# Shaping an antibody against nucleoid-associated protein IPV69_06990

A lysine sits in a loop of the bacterial nucleoid-associated protein IPV69_06990, a positive charge with aspartates close by. Around it lie a glycine-rich turn, two strands and a helical face of mixed acidic and hydrophobic residues. The binder is an antibody Fv.

Target: MPAMLAKARELQEKMKTMQEELVRRTVTAEAGGGMVEATCNGKMELVKLRIDKSKVDPNDTELIEDLTVAAVHAAQVKAANMAKAEMERIAGSLGLPPGVLPGM

Starting design: VH: QVQLQQSGPGLVKPSQTLSLTCGISGDSKSIRRSLWNWLRQSPSRGLEWLGRTPFPSSKGNDYAVSMKSRITINPDTSRNQFSLQLNSVTPEDTAVYYCAREAPYFKDVFTDVIDVWGRGTLVTVSS VL: QSVLTQPPSASGTPGQRVTISCSGSSSIIGDNAVNWYQQVPGKPPKLLIYYNNERPSGVSDRFSGSKSGTSASLAISGLQSEDEADYYCEAADRSLKQLVFGGGTKLTVL

Backbone model:
Amino acid sequence: MPAMLAKARELQEKMKTMQEELVRRTVTAEAGGGMVEATCNGKMELVKLRIDKSKVDPNDTELIEDLTVAAVHAAQVKAANMAKAEMERIAGSLGLPPGVLPGM
Amino acid sequence: QVQLQQSGPGLVKPSQTLSLTCGISGDSKSIRRSLWNWLRQSPSRGLEWLGRTPFPSSKGNDYAVSMKSRITINPDTSRNQFSLQLNSVTPEDTAVYYCAREAPYFKDVFTDVIDVWGRGTLVTVSS
Amino acid sequence: QSVLTQPPSASGTPGQRVTISCSGSSSIIGDNAVNWYQQVPGKPPKLLIYYNNERPSGVSDRFSGSKSGTSASLAISGLQSEDEADYYCEAADRSLKQLVFGGGTKLTVL
Repeated sequence: MPAMLAKARELQEKMKTMQEELVRRTVTAEAGGGMVEATCNGKMELVKLRIDKSKVDPNDTELIEDLTVAAVHAAQVKAANMAKAEMERIAGSLGLPPGVLPGM
Repeated sequence: QVQLQQSGPGLVKPSQTLSLTCGISGDSKSIRRSLWNWLRQSPSRGLEWLGRTPFPSSKGNDYAVSMKSRITINPDTSRNQFSLQLNSVTPEDTAVYYCAREAPYFKDVFTDVIDVWGRGTLVTVSS
Repeated sequence: QSVLTQPPSASGTPGQRVTISCSGSSSIIGDNAVNWYQQVPGKPPKLLIYYNNERPSGVSDRFSGSKSGTSASLAISGLQSEDEADYYCEAADRSLKQLVFGGGTKLTVL
């Protein structure tokens, strides 16, 4: 009982620290073979967008808009996967089974 | 809709330049939205990606790291073609060469796919 | 060595289910969509599966794709003699700005 409560508190503190650090970590994804590149932080916030005018026609705004949505979505998926991997690493370091911590 | 027509010599001597051309037929919007690829295939190396060019300019070209020192891909908007030049060839460059279209989306899913392939051109490097 | 690792061969008998694996790094297989190509002898490759698990029009629903972690898989159910071909996985390597292909799997239908 007391050892389980101590482990639960340690987990809660590690999760809080991880969540605070995710803002500083970034992931990048692209669409259209690099026509559009999006960078999100670990909280799935968009922090940078790059459109490569050497690859995409800058007047093709419809394509640019569509590729931007695709690149941002892909970057957000990567950010979610990064956060999930960190949660699983923390749970594993404490001897907990995978998936014990969904949606803290 | 998009069709590719490959041309170029099938025999090249060592130390010379391999040159191939791929003609593109299709609507101009589809051509401008795509990336145009060269690949090759041999029994020893399997299928290798060589590089790609946007249309109409080579400014946005990407090349395989292993090929960067020897490869040039050029679009030609006036003829709706793109070319491959591979310098200083050796017998290890013997392969079937393919041109191909890379689309930035397929069936409303925004993912890069190589959805149209040329027929292939066997190029033999031999003295 | 190929950046994407496939078994060099696979086999099955008509009617069986066969799977072909494709393994890579988290930065390639994990982060990027996986496409599959079928190459019948004497012909160029043809798109078989895109975006991990989607089928183009004209591709039988006997073909399916999946991805988990750093591994992708192509499954062929109800195996038929015309499925005898080479199968390639492909994904982007964004850090090197290139596409990478697996070494290919030769499928034999016994």

All structures and outcomes here are model predictions, and experiments might show otherwise. Numbering is sequential along each chain. Binder residues are marked heavy or light, and unmarked residues belong to the target. The starting design is the first lead.

## Trial 1: heavy P54Y/G60A/F110Y

Heavy P54 rests on K55, heavy G60 grazes S54 and K55, and heavy F110 lies against D66 and L67. What happens when all three grow?

Result: The variant ranks lower. Heavy Y54 reaches G33 and M35, heavy A60 meets K55, and heavy Y110 shifts to V69 and A70. However, heavy R52 loses its hydrogen bond to the G33 backbone, and heavy D62 its salt bridge to K55. Crowding near that lysine may be responsible.

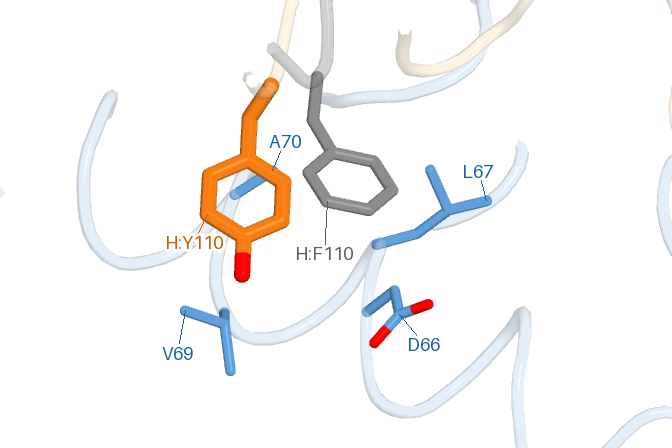
Heavy F110Y near D66, L67, V69 and A70, with the old side chain gray, the new one orange and target residues blue. Each close-up shows one of several predicted models, with close polar atoms joined by dashes; the text goes by what most predictions agree on, which may be fewer bonds.

## Trial 2: heavy L35M/R52F/G60Q

Heavy L35 touches G33 and M35, heavy R52 hydrogen-bonds to the G33 backbone, and heavy G60 skims S54 and K55. How do methionine, phenylalanine and glutamine fare here?

Result: They are predicted to be severely damaging, and no reliable binding pose emerges. Phenylalanine cannot supply arginine's hydrogen bond, though any of the edits could be at fault.

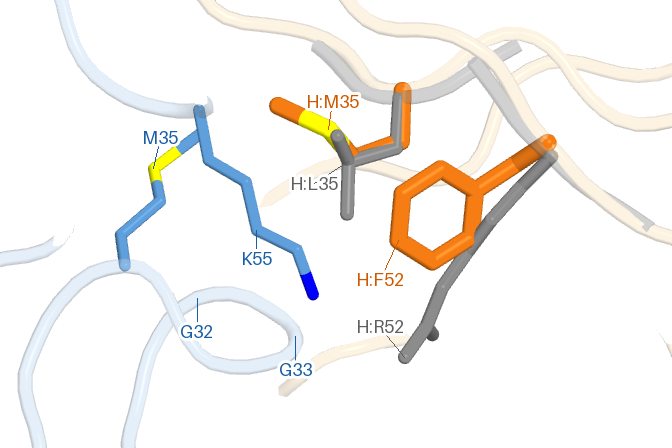
Heavy L35M/R52F overlaid on the earlier pose, near G33, M35 and K55.

## Trial 3: heavy P56I/V109E/F110Y

Heavy P56 and heavy V109 have no lasting target contact, while heavy F110 lies on D66 and L67. What do a branched chain, an acid and a hydroxyl bring?

Result: This design ranks higher and becomes the current lead, carrying all three edits forward. Heavy I56 settles against K55 and V56, and heavy K29 gains a salt bridge to E62. Heavy E109 stays free, and heavy Y110 only brushes A70. The isoleucine's nonpolar contact is a plausible contributor, but it is not tested alone.

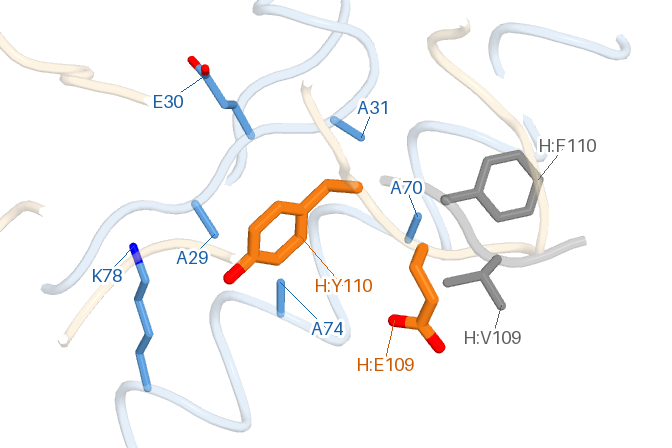
Heavy V109E/F110Y near E30, A70 and A74, with the old binder overlaid on the new pose.

## Trial 4: heavy K29R/Y110F/D112E

Heavy K29 pairs with E62, heavy Y110 brushes A70, and heavy D112 hydrogen-bonds to the G33 backbone. Does swapping each for a close relative matter?

Result: The set is predicted to be tolerated, and the lead stays. Heavy R29 keeps the salt bridge, and heavy F110 covers D66 and A70. Heavy E112 retains the backbone bond but approaches the like-charged E30. Preserved chemistry probably explains the tie.

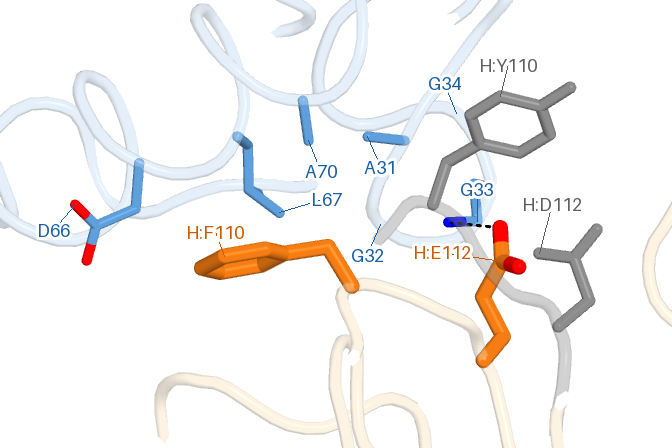
Heavy Y110F/D112E near G32, G33, D66 and A70.

## Trial 5: heavy I56D/G60T

Heavy I56 leans on K55 and V56, and heavy G60 just reaches S54 and K55. How does this loop receive an aspartate and a threonine?

Result: The pair ranks far lower, without a dependable pose. Aspartate might complement K55, but it removes hydrophobic surface and could repel D57. Threonine also adds bulk where glycine has no side chain.

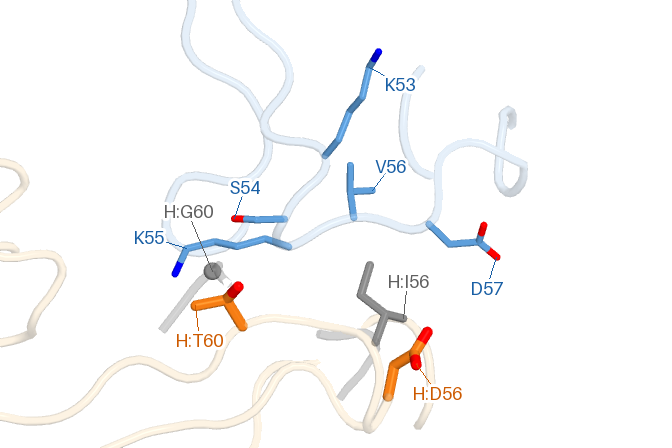
Heavy I56D/G60T beside S54, K55, V56 and D57.

## Trial 6: heavy Y110T, light R94Y

Heavy Y110 is at the edge of A70. Light R94 forms a salt bridge with E30 but sits near the positive K78. What follows from shrinking one and neutralizing the other?

Result: The variant ranks level with the lead, which is kept. Heavy T110 contacts D66, L67 and A70, while light Y94 lies across T28, E30 and E37, hydrogen-bonding to the last. These contacts, and relief from K78, may offset the lost salt bridge.

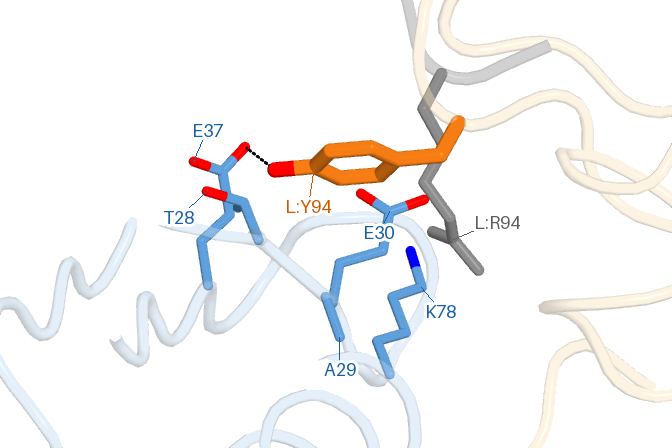
Light R94Y near T28, E30, E37 and K78.

## Trial 7: heavy R33Y/I56Q/P104Q

Heavy R33 forms salt bridges with D60 and E62 and rests on L63. Heavy I56 covers K55 and V56, and heavy P104 faintly touches G32, M35 and L67. What if all become neutral hydrogen bonders?

Result: The combination is predicted to be damaging. Heavy Y33 bonds to D66 and the E62 backbone, heavy Q56 to the K55 backbone, and heavy Q104 to the G32 backbone. Heavy R32 takes over the salt bridges, but heavy Y105 leaves L63. The new polar bonds may not repay the lost hydrophobic packing.

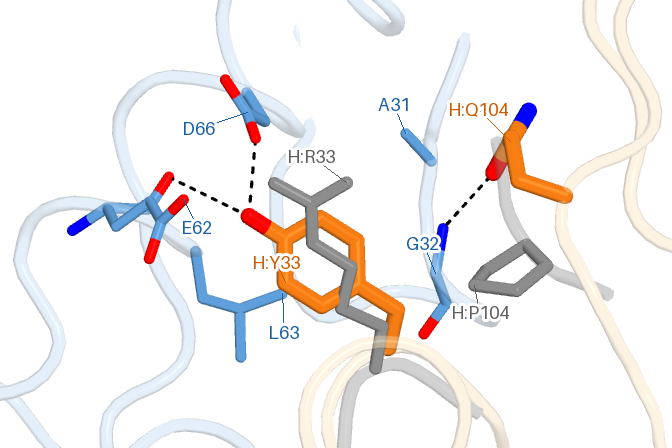
Heavy R33Y/P104Q near G32, E62, L63 and D66, with the old binder overlaid on the new pose.

## Trial 8: heavy R33M/D112G

Heavy R33 engages D60, E62 and L63, and heavy D112 holds the G33 backbone. What is the effect of removing both charges?

Result: The design ranks much lower, and the model cannot place it with confidence. Methionine forms no salt bridges and glycine has no side chain to bond with, so two separate anchors are probably weakened together.

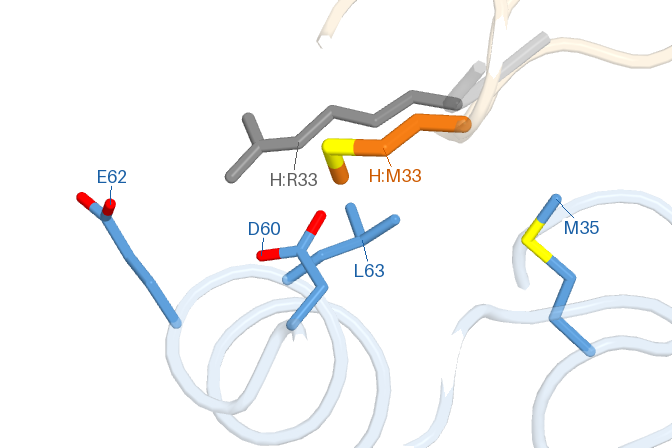
Heavy R33M overlaid on the earlier pose, near D60, E62 and L63.

## Trial 9: heavy K29V/G60H

Heavy K29 pairs with E62, and heavy G60 lies lightly against S54 and K55. How do valine and histidine compare?

Result: A large drop in rank follows. Heavy H60 hydrogen-bonds to S54, but heavy V29 makes no stable contact. Heavy L35 and heavy R52 both release G33, and heavy Y105 leaves L63. Besides the lost salt bridge, histidine's bulk may be shifting the binder.

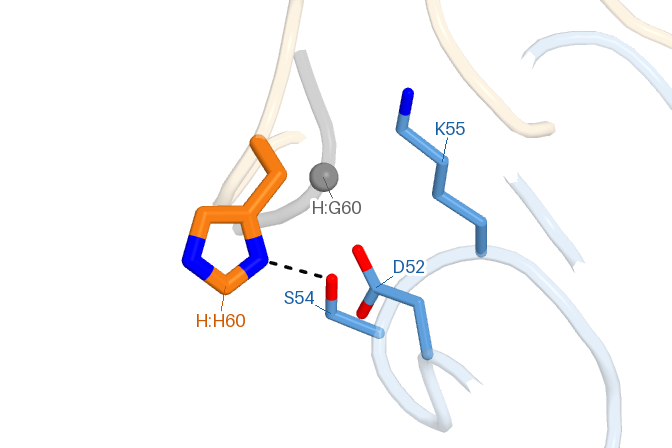
Heavy G60H beside D52, S54 and K55.

## Trial 10: heavy G60V/P104L

Heavy G60 hardly meets S54 and K55, and heavy P104 is similarly loose against G32, M35 and L67. What does hydrophobic bulk do at both spots?

Result: It is predicted to be strongly damaging. Heavy V60 presses on S54 and K55, and heavy L104 on G32 and M35. Yet heavy L35 loses G33 and M35, and heavy R52 loses its G33 bond. That bond also disappears with alanine or histidine at heavy 60, suggesting that a side chain there disturbs the fit.

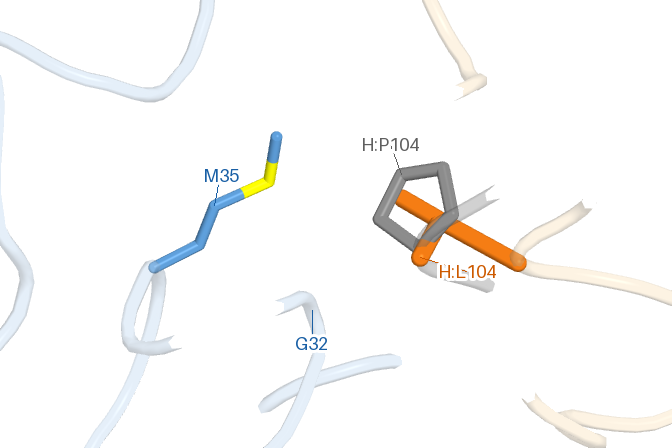
Heavy P104L against G32 and M35.

## Trial 11: heavy P104A/Y110T, light D31Y

Heavy P104 skims G32, M35 and L67, heavy Y110 skims A70, and light D31 just reaches K78. Where does trimming two residues and enlarging the third leave the design?

Result: Its rank is essentially unchanged, so the lead remains. Heavy A104 touches M35 and forms a backbone hydrogen bond with G32, while heavy T110 drifts free. Light Y31 meets K78 and bonds to the T28 backbone. Gains and losses seem to cancel.

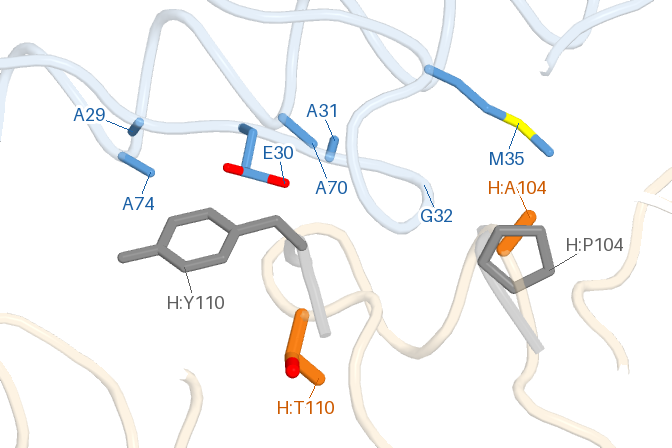
Heavy P104A/Y110T near G32, M35 and A70.

## Trial 12: heavy P104I/K107Q

Heavy P104 sits loosely by G32, M35 and L67, and heavy K107 has no regular partner. What comes of isoleucine and glutamine?

Result: The pair is predicted to be advantageous, and both edits enter the current lead. Heavy I104 spans G32, M35, L63 and L67, while heavy Q107 stays unengaged. Heavy I56 adds D57 and heavy Y110 adds L67, although heavy L35 leaves G33 and heavy Y105 leaves L63. Isoleucine likely fills the hydrophobic patch between turn and helix, but glutamine's share is unknown.

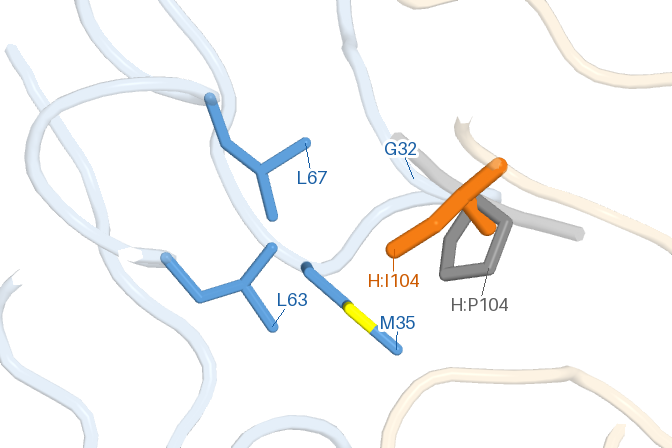
Heavy P104I among G32, M35, L63 and L67.

## Trial 13: heavy K59R, light A92S

Heavy K59 grazes S54, and light A92 has no consistent target contact. Do arginine and serine make a difference?

Result: Both together are predicted to be tolerated, leaving the lead in place. Heavy R59 still only grazes S54 and light S92 finds no partner, so the interface appears little affected.

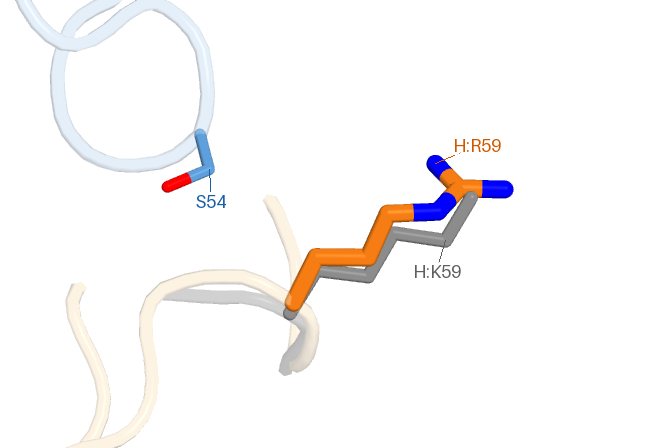
Heavy K59R near S54.

## Trial 14: heavy K59R/A103S

Heavy K59 is marginally in touch with S54, and heavy A103 makes no steady contact. What if the serine goes here instead?

Result: The ranking is again about even, and neither edit is kept. Heavy R59 remains peripheral and heavy S103 unengaged, which fits the lack of change.

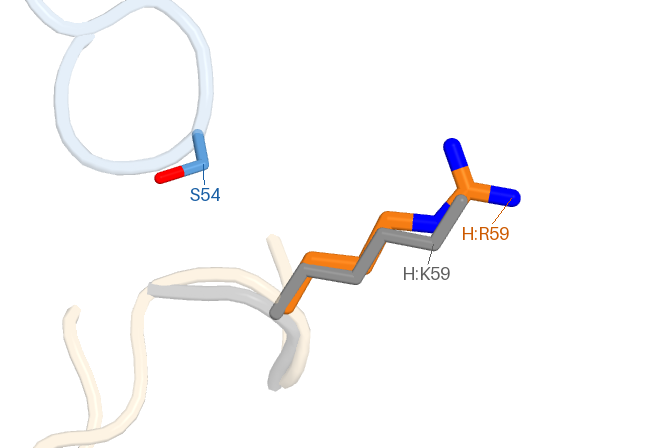
Heavy K59R beside S54.

## Trial 15: heavy E102L/V113A

Neither heavy E102 nor heavy V113, both in CDR-H3, holds the target. How much do their identities count?

Result: This variant ranks lower. The new residues make no lasting contact either, but heavy I104 loses L63, heavy Y110 its hydrogen bond to D66, and heavy I56 its contact with D57. Heavy Y105 moves onto L63, D66 and L67. The original pair may support the loop's shape.

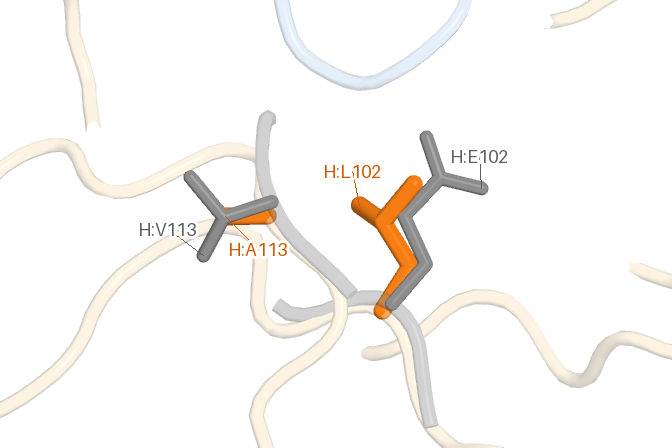
Heavy E102L/V113A, with no target residue near enough to draw.

## Trial 16: heavy I56F/S57T

Heavy I56 lies along K55, V56 and D57, and heavy S57 brushes S54. How are two larger side chains received?

Result: They are predicted to be tolerated and are not carried forward. Heavy F56 covers the same residues, heavy T57 rests on S54, and heavy G60 gains a backbone bond to S54. Light R94 loses its salt bridge to E37. A ring seems to serve about as well as isoleucine.

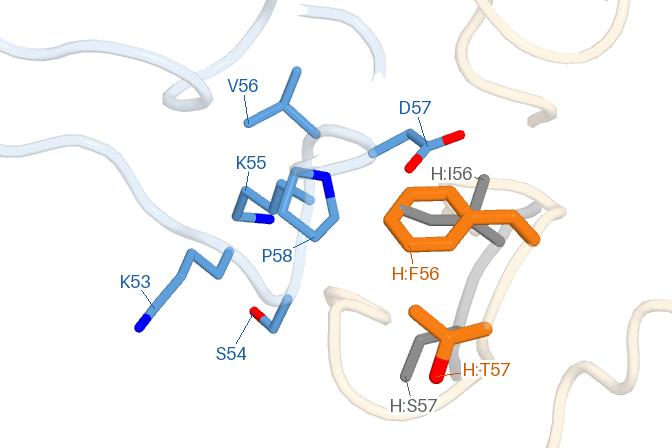
Heavy I56F/S57T along S54, K55, V56 and D57.

## What this target wants from a binder

The best design comes from trial 12 and carries heavy P56I/P104I/K107Q/V109E/F110Y. It ranks higher than the start, with a moderately confident predicted interface.

Final design: VH: QVQLQQSGPGLVKPSQTLSLTCGISGDSKSIRRSLWNWLRQSPSRGLEWLGRTPFISSKGNDYAVSMKSRITINPDTSRNQFSLQLNSVTPEDTAVYYCAREAIYFQDEYTDVIDVWGRGTLVTVSS VL: QSVLTQPPSASGTPGQRVTISCSGSSSIIGDNAVNWYQQVPGKPPKLLIYYNNERPSGVSDRFSGSKSGTSASLAISGLQSEDEADYYCEAADRSLKQLVFGGGTKLTVL

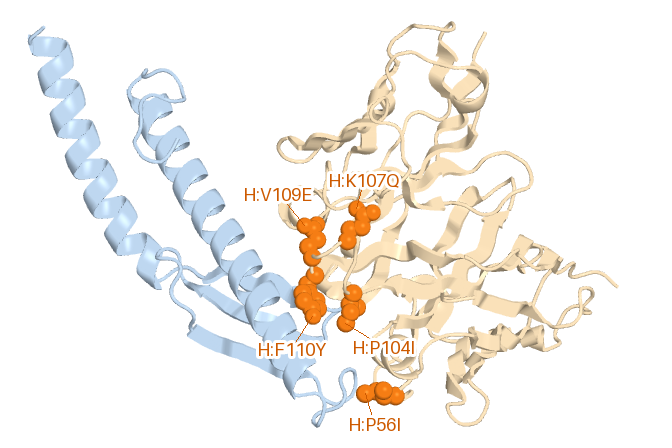
The final complex, with the target pale blue, the binder pale orange and side chains that differ from the start as orange spheres.

The predictions favor hydrophobic side chains at two places: isoleucine or phenylalanine at heavy 56, along K55 to D57, and isoleucine at heavy 104, against G32, M35, L63 and L67. They also favor keeping the polar anchors. Heavy R33 pairs with D60 and E62, heavy R32 with D57, and heavy D62 with K55, while heavy R52 and an acid at heavy 112 hold the G33 backbone.

There is more freedom at heavy 110, where tyrosine, phenylalanine and threonine all appear workable, and at light 31 and light 94, which accept tyrosine.

The models argue against replacing heavy G60, since every variant that does so ranks lower, though always alongside other edits. With the same caveat, they disfavor polar residues at heavy 56, removing the anchors' charges, and changing heavy E102 and heavy V113 together, which may disturb CDR-H3 from behind the interface.